Mutating a minibinder against a glyoxalase-like protein

Our target was a glyoxalase-like domain-containing protein from Actinomycetota. The site was a stretch of strand and loop, mixing small nonpolar side chains with charged ones, together with parts of a neighboring strand and helix. Nothing here was measured in the laboratory: structures and binding effects alike were computational predictions.

The target sequence was: MSIGKFLAAVMDCRDPLALSTFWQQILGGDVDSQTATAEWVALSGVPGLGYLGFQKVPEKKVVKNRVHFDVDVESIDDAVVLAVAIGAKRVAGVVEEQTNYFQVMLDPEDNEFCFILRKKK

The 65-residue starting binder was: DLVEEILKGLRGKKDKNGRWPRVIYKKSEISPEEVKAVAKRLREYIDIEVDEDDDYVYFQRKEKQ

Backbone model:
């Protein structure tokens, strides 16, 4: 038995409205418009995750994030084109590992995340 | 730093067949001049091979001889 249950992920950020719009396009979900403010936005119904919050903080990101999302995709190339068009940046080349390929990305606030393409068995 | 991010990919574990991870670029994504510059800087840290085919450039750790 665990001490608790996973409830939500929350990203601290400079611009909750802008960043939530980006992540909605990456992951899906619906903006909770009744609670949305310049200081707080939530996405609900995010497939596989549920609830993703965006909390305004005054600090810029200065070091590598200690938590990041892995985003499952069917084509890294297509995902990169779409993500860059909405403000992401690609960091390096695609890394090929035993069971997957992955592409490190930055979101519009320079948070690291990865597109993952799993290899066929 | 681009070189640092590539190094992270290259320093992963060998697969079950003894192969090091590869970092892959399309040739449209990296110029021949950038490949040379990246390879030069990577070699300050790690012994690497650079290979290519018609469409891609590959960076990978060298196998020990």
């Amino acid at each position: 038995m665990s001490i608790g249950k996973f409830l939500a992920a929350v990203m601290d950020c400079r611009d909750p409205l802008a960043l939530s719009t980006f992540w909605q396009q990456i992951l899906g979900g619906d903006v909770d418009s009744q609670t949305a403010t310049a200081e707080w936005v939530a996405l609900s119904g995010v497939p596989g995750l549920g609830y993703l919050g965006f909390q305004k903080v005054p600090e810029k990101k200065v070091v590598k994030n200690r938590v990041h999302f892995d985003v499952d995709v069917e084509s890294i190339d297509d995902a990169v084109v779409l993500a860059v068009a909405i403000g992401a940046k690609r960091v390096a080349g695609v890394v090929e590992e035993q069971t997957n390929y992955f592409q490190v990305m930055l979101d519009p606030e320079d948070n690291e995340f990865c597109f993952i393409l799993r290899k066929k068995k | 730093d681009l070189v640092e991010e590539i190094l992270k990919g290259l320093r992963g574990k060998k697969d079950k067949n003894g192969r090091w991870p590869r970092v892959i670029y399309k040739k449209s994504e990296i110029s021949p001049e950038e490949v040379k510059a990246v390879a030069k800087r990577l070699r300050e840290y790690i012994d690497i091979e650079v290979d290519e085919d018609d469409d891609y450039v590959y960076f990978q750790r060298k196998e020990k001889q």

In the starting model, the binder's first strand ran alongside the target, with R22 and I24 making backbone hydrogen bonds to target E96 and V94. Its first helix lay against target V91 and A92, and a loop reached target Q98. Each mutant was built from and compared with the best design so far, which I will call the baseline. Mutations always refer to the binder.

We began with I6F, R22E and E29D. Binder I6 had grazed target A92, R22 had a salt bridge to target E96 besides its backbone bond, and E29 paired with target R90 while lying near the like-charged D77. The prediction classed this mutant as affinity-reducing. It could not be placed reliably on the target. Facing E96 with another acid was a plausible cause, though the other mutations may have contributed.

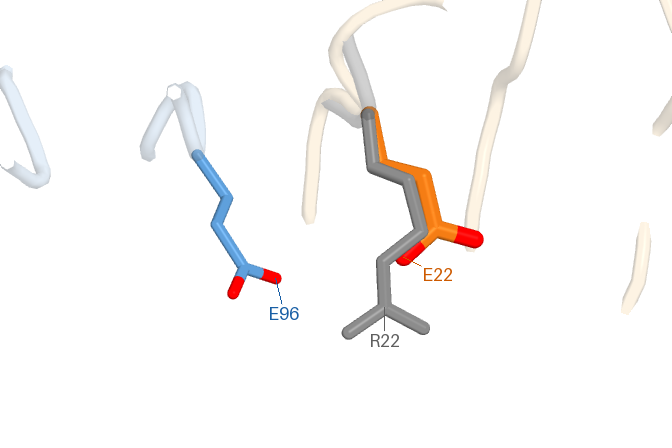
R22E beside target E96, with the old side chain in gray, the new one in orange and target residues in blue. Only one of the repeated predictions is pictured each time, with dashes for its possible hydrogen bonds; the text follows the consensus of the predictions, so the two can differ.

Next came G9D, K16E and R22N. Binder G9 had just brushed target V95, K16 rested against target Q98, and R22 held E96. In the model, this variant seemed to bind less strongly than the baseline. Its position was again uncertain. All three mutations made the binder more negative near an acidic stretch of the target, which may have been the trouble.

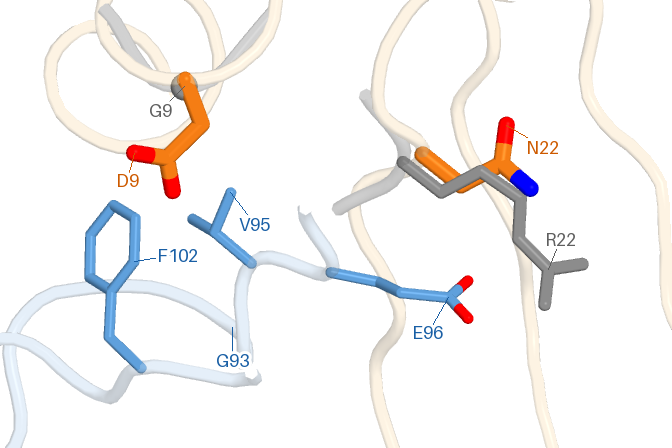
R22N and G9D, laid onto the earlier design's pose, with target G93, V95, E96 and F102.

Another mutant combined K16E, P21E and I24E. K16 had contacted target Q98, P21 lightly touched target V95 and E96, and I24 was backbone-bonded to target V94. Applied to this binder, the set yielded a looser predicted complex. No dependable arrangement emerged. Repulsion from target E96 and E97 was a reasonable suspect, as was losing the nonpolar side chain at 24.

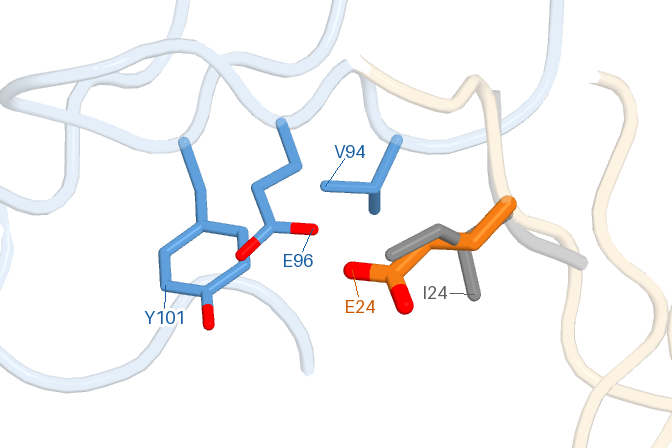
I24E, laid onto the earlier design's pose, with target V94, E96 and Y101.

We then tried E5W, I24L and E29P, where E5 had leaned on target V91, I24 paired with V94 and E29 bridged to R90. Relative to the baseline, these mutations were predicted to disfavor complex formation. The model did not settle on a binding mode. Proline could not have kept the salt bridge, and tryptophan added considerable bulk, but their effects could not be separated.

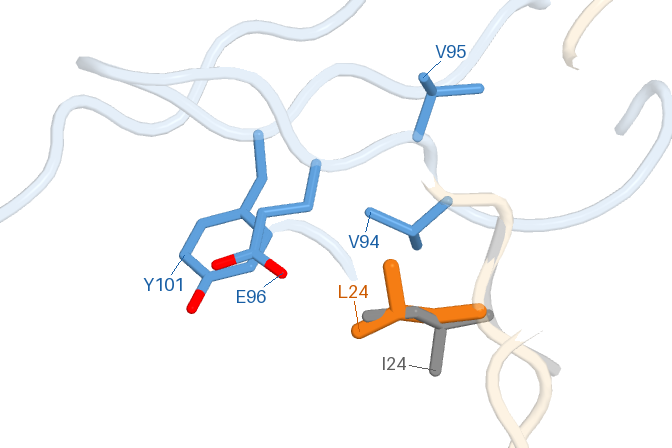
I24L with target V94, V95, E96 and Y101.

L2V, R22K and V23Y changed residues that had sat against target A92, E96 and G93, respectively. Versus the baseline, this mutant was computed to bind worse. Its placement was unreliable, even though lysine preserved the positive charge at 22. Perhaps arginine's reach mattered, or tyrosine was too large for the close approach to G93.

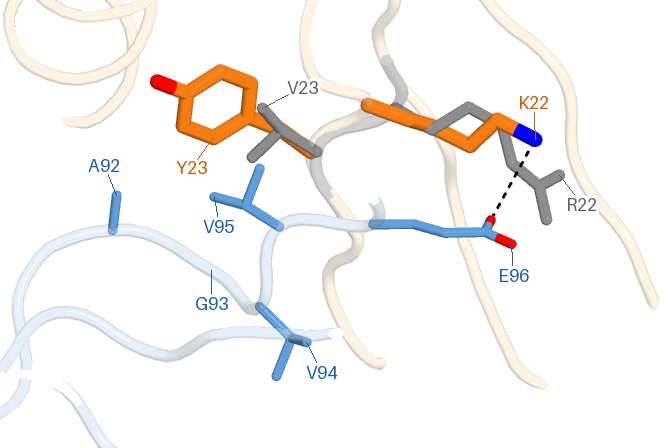
R22K and V23Y with the target stretch from A92 to E96.

I24V, on its own, shortened the residue whose backbone bonded to target V94. The prediction put it in the affinity-reducing class. Removing a single carbon left no trustworthy docking. Valine can make the same backbone bond, so the contacts did not explain this. Isoleucine's exact shape may have helped seat the strand.

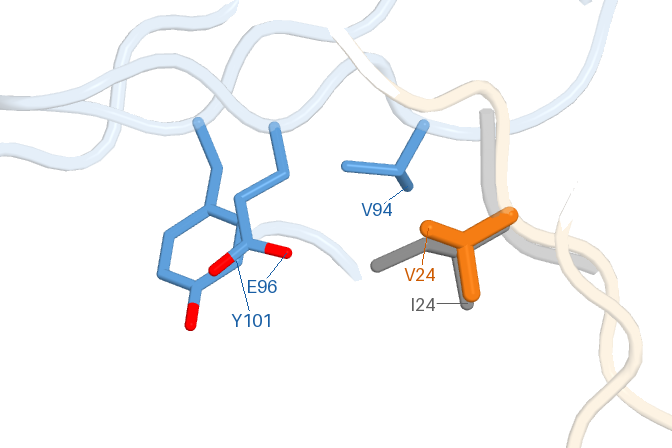
I24V with target V94, E96 and Y101.

P21K replaced the loop proline that had skimmed target V95 and E96. This variant seemed, by calculation, to bind about as strongly as the baseline. The lysine lay against V95 and formed a salt bridge with target E97. Elsewhere, binder E5 gained contact with target A92 and I24 with target Y101, while L2 lost A92. Gains and losses may have canceled, and the mutation was not kept.

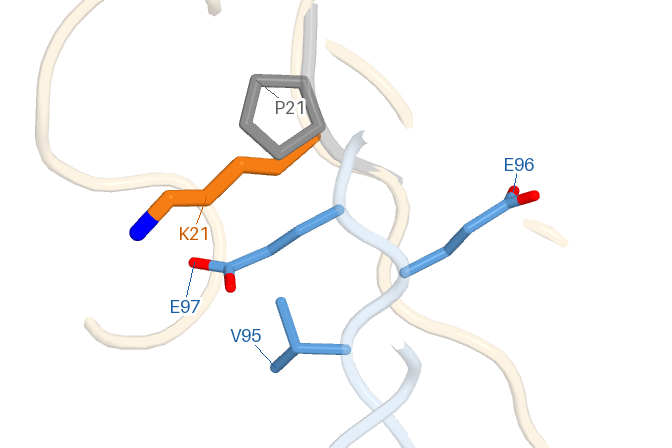
P21K with target V95, E96 and E97.

Y25M removed a tyrosine that had covered target A92 and G93 and hydrogen-bonded to the G93 backbone. It yielded a binder predicted to be equivalent to the baseline. Methionine made only faint contact with those two residues, and the hydrogen bond was gone. Apparently the tyrosine contributed less than its contacts suggested, though it stayed in the design.

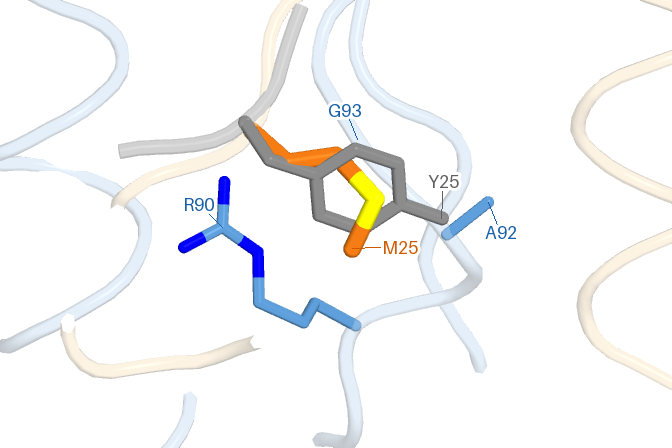
Y25M with target R90, A92 and G93.

P21E, now alone, returned to the proline at the edge of target V95 and E96. Relative to the baseline, it appeared to disfavor formation of the modelled complex. The binder no longer had a well-defined position. Since lysine had been tolerated, losing proline was an unlikely explanation, and repulsion from target E96 and E97 fitted both results.

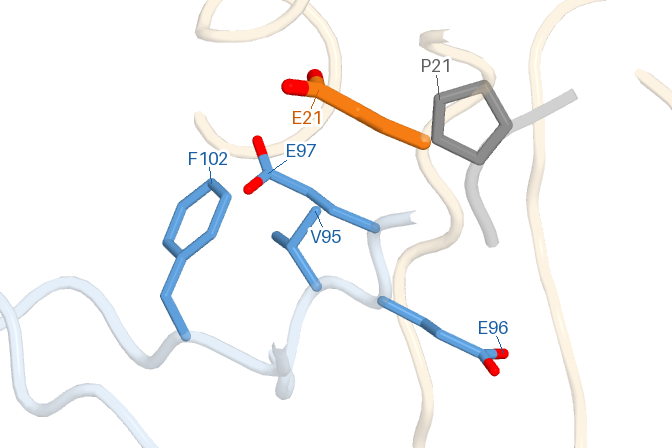
P21E with target V95, E96, E97 and F102.

With L2F, E5K and I24M, we altered the helix contacts to target A92 and V91 and the strand residue paired with V94. This mutant was expected to bind worse than the baseline. No convincing complex was obtained. Given the valine result, replacing I24 was a suspect, but the helix mutations could not be excluded. The starting design remained the baseline.

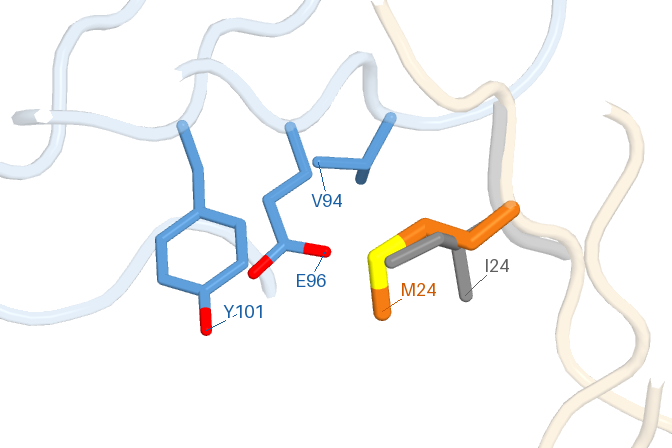
I24M with target V94, E96 and Y101.

G9L put a side chain on the first helix where glycine had scarcely reached target V95. The prediction classed it as strongly affinity-enhancing. The leucine nestled against target V95 and F102. It probably filled an empty space and buried nonpolar surface, and leucine also favors a helix more than glycine does. This mutant became the baseline.

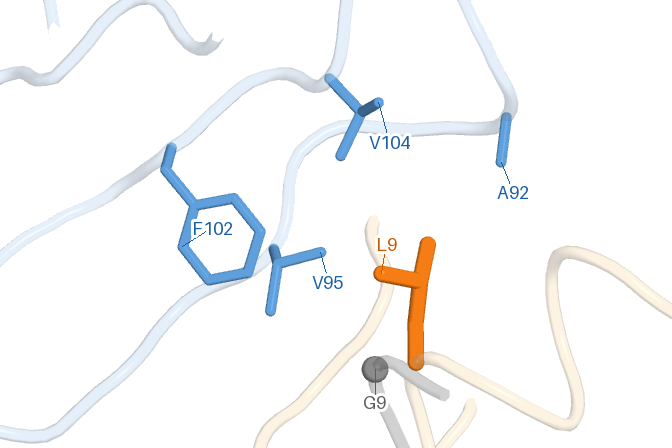
G9L with target A92, V95, F102 and V104.

On that background we made E5Q, L9M and I24L. E5 had touched target V91, L9 covered V95 and F102, and I24 bonded to V94. The variant seemed to bind less strongly than the baseline in the model. Q5 and L24 preserved their predecessors' contacts, and binder K26 now also pressed against target D77. M9 spread over target V91, A92, V95 and V104 but left F102. Losing that aromatic contact, or the isoleucine at 24, may have outweighed the wider reach.

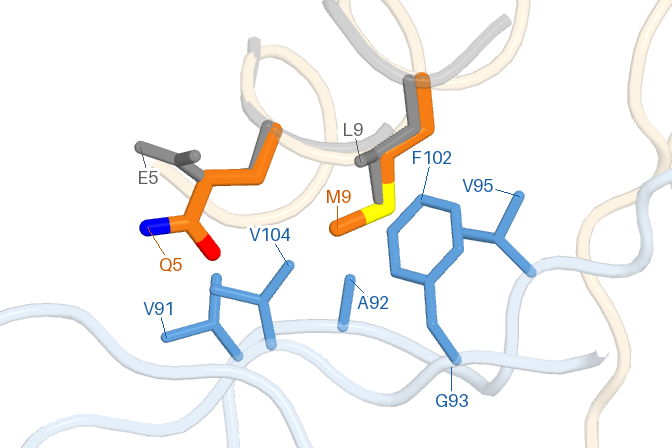
L9M and E5Q with target V91, A92, G93, V95, F102 and V104.

Then came K16S, W20Y and E63D, all in loops. In this baseline K16 only grazed target Q98, and neither W20 nor E63 had a lasting contact with the target. Together they yielded a tighter predicted binder. S16 hydrogen-bonded to Q98, while Y20 and D63 stayed out of steady contact. The short hydroxyl side chain offered the most visible explanation, but it was never tested alone. All three mutations went into the new baseline.

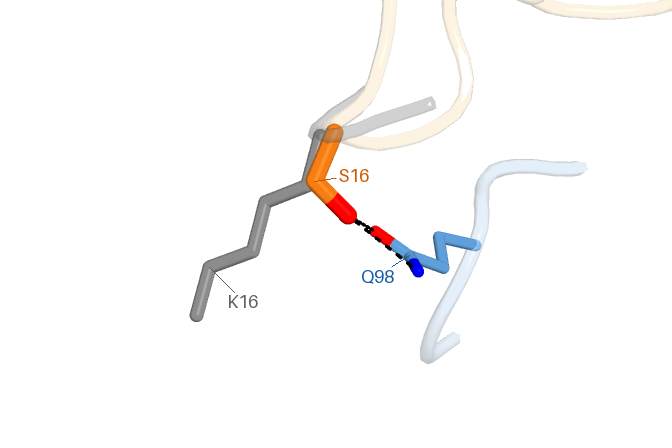
K16S with target Q98.

L9G, R22L and I24A replaced the leucine on target V95 and F102, the arginine on E96 and the isoleucine opposite V94. Relative to the baseline, they were predicted to disfavor complex formation heavily. The binder could not be positioned with any assurance. Glycine at 9 had allowed a defined complex at the start, so the strand mutations probably added to the damage.

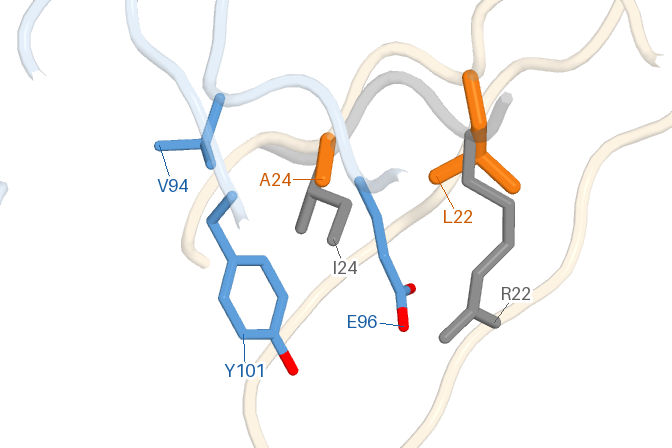
R22L and I24A with target V94, E96 and Y101.

In L2Y, S16A and K26H, the old residues had supplied a nonpolar contact with target A92, the hydrogen bond to Q98 and a salt bridge to D77. Versus the baseline, the mutant was computed to bind far worse. Y2 and H26 held no consistent contact, and A16 only brushed Q98. Alanine lacks the hydroxyl, and histidine is shorter than lysine and mostly uncharged, so several losses likely added up.

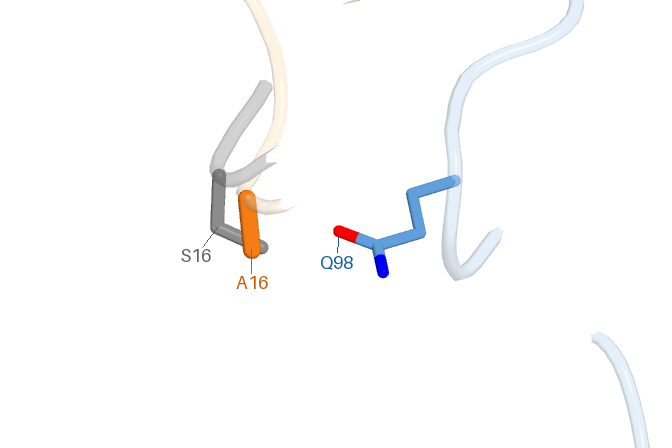
S16A with target Q98.

R19K exchanged a loop arginine that had no persistent contact with the target. The prediction classed it as affinity-neutral. Lysine made no lasting contact either, as one might expect for a charge-preserving swap outside the interface, and the baseline stood.

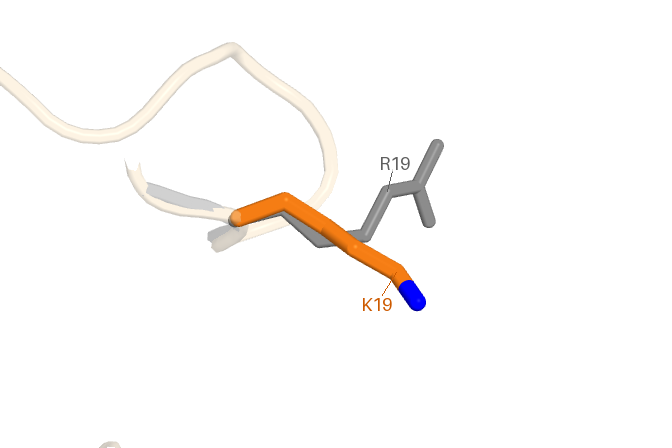
R19K, with no target residue close enough to be drawn.

The best design overall therefore carried G9L, K16S, W20Y and E63D. It was predicted to bind far better than the start, with a confidently modelled interface.

Its sequence was: DLVEEILKLLRGKKDSNGRYPRVIYKKSEISPEEVKAVAKRLREYIDIEVDEDDDYVYFQRKDKQ

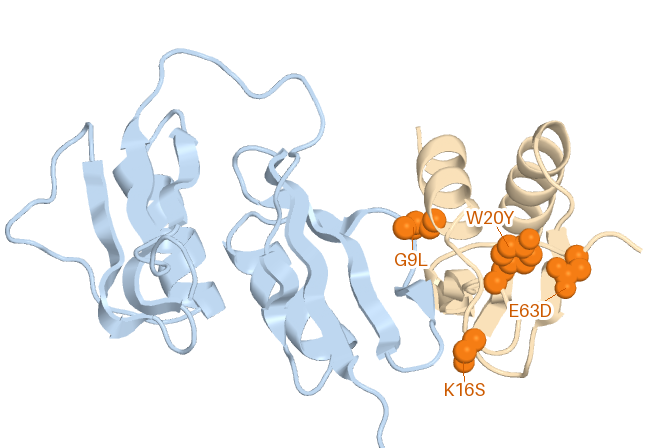
The final complex, with the target in pale blue, the binder in pale orange and side chains that differ from the start as orange spheres.

So what did this target want from a binder? The predictions favored a strand paired with target V94 and E96, with isoleucine at binder position 24 and arginine at 22. Every mutant altering either fared worse, although only I24V was tested alone. The clearest gain came from leucine at 9, against target V95 and F102. Around that core, the favored design had serine at 16 for target Q98, lysine at 26 for D77, glutamate at 29 for R90, and L2, E5 and V23 against A92, V91 and G93, all supported only by combined mutations. Positions 19 and 25 tolerated the substitutions tried, and 21 accepted lysine. The predictions argued against adding acids near target E96 and E97, leaving position 9 without a side chain, or assuming that a conservative swap at 24 would be harmless.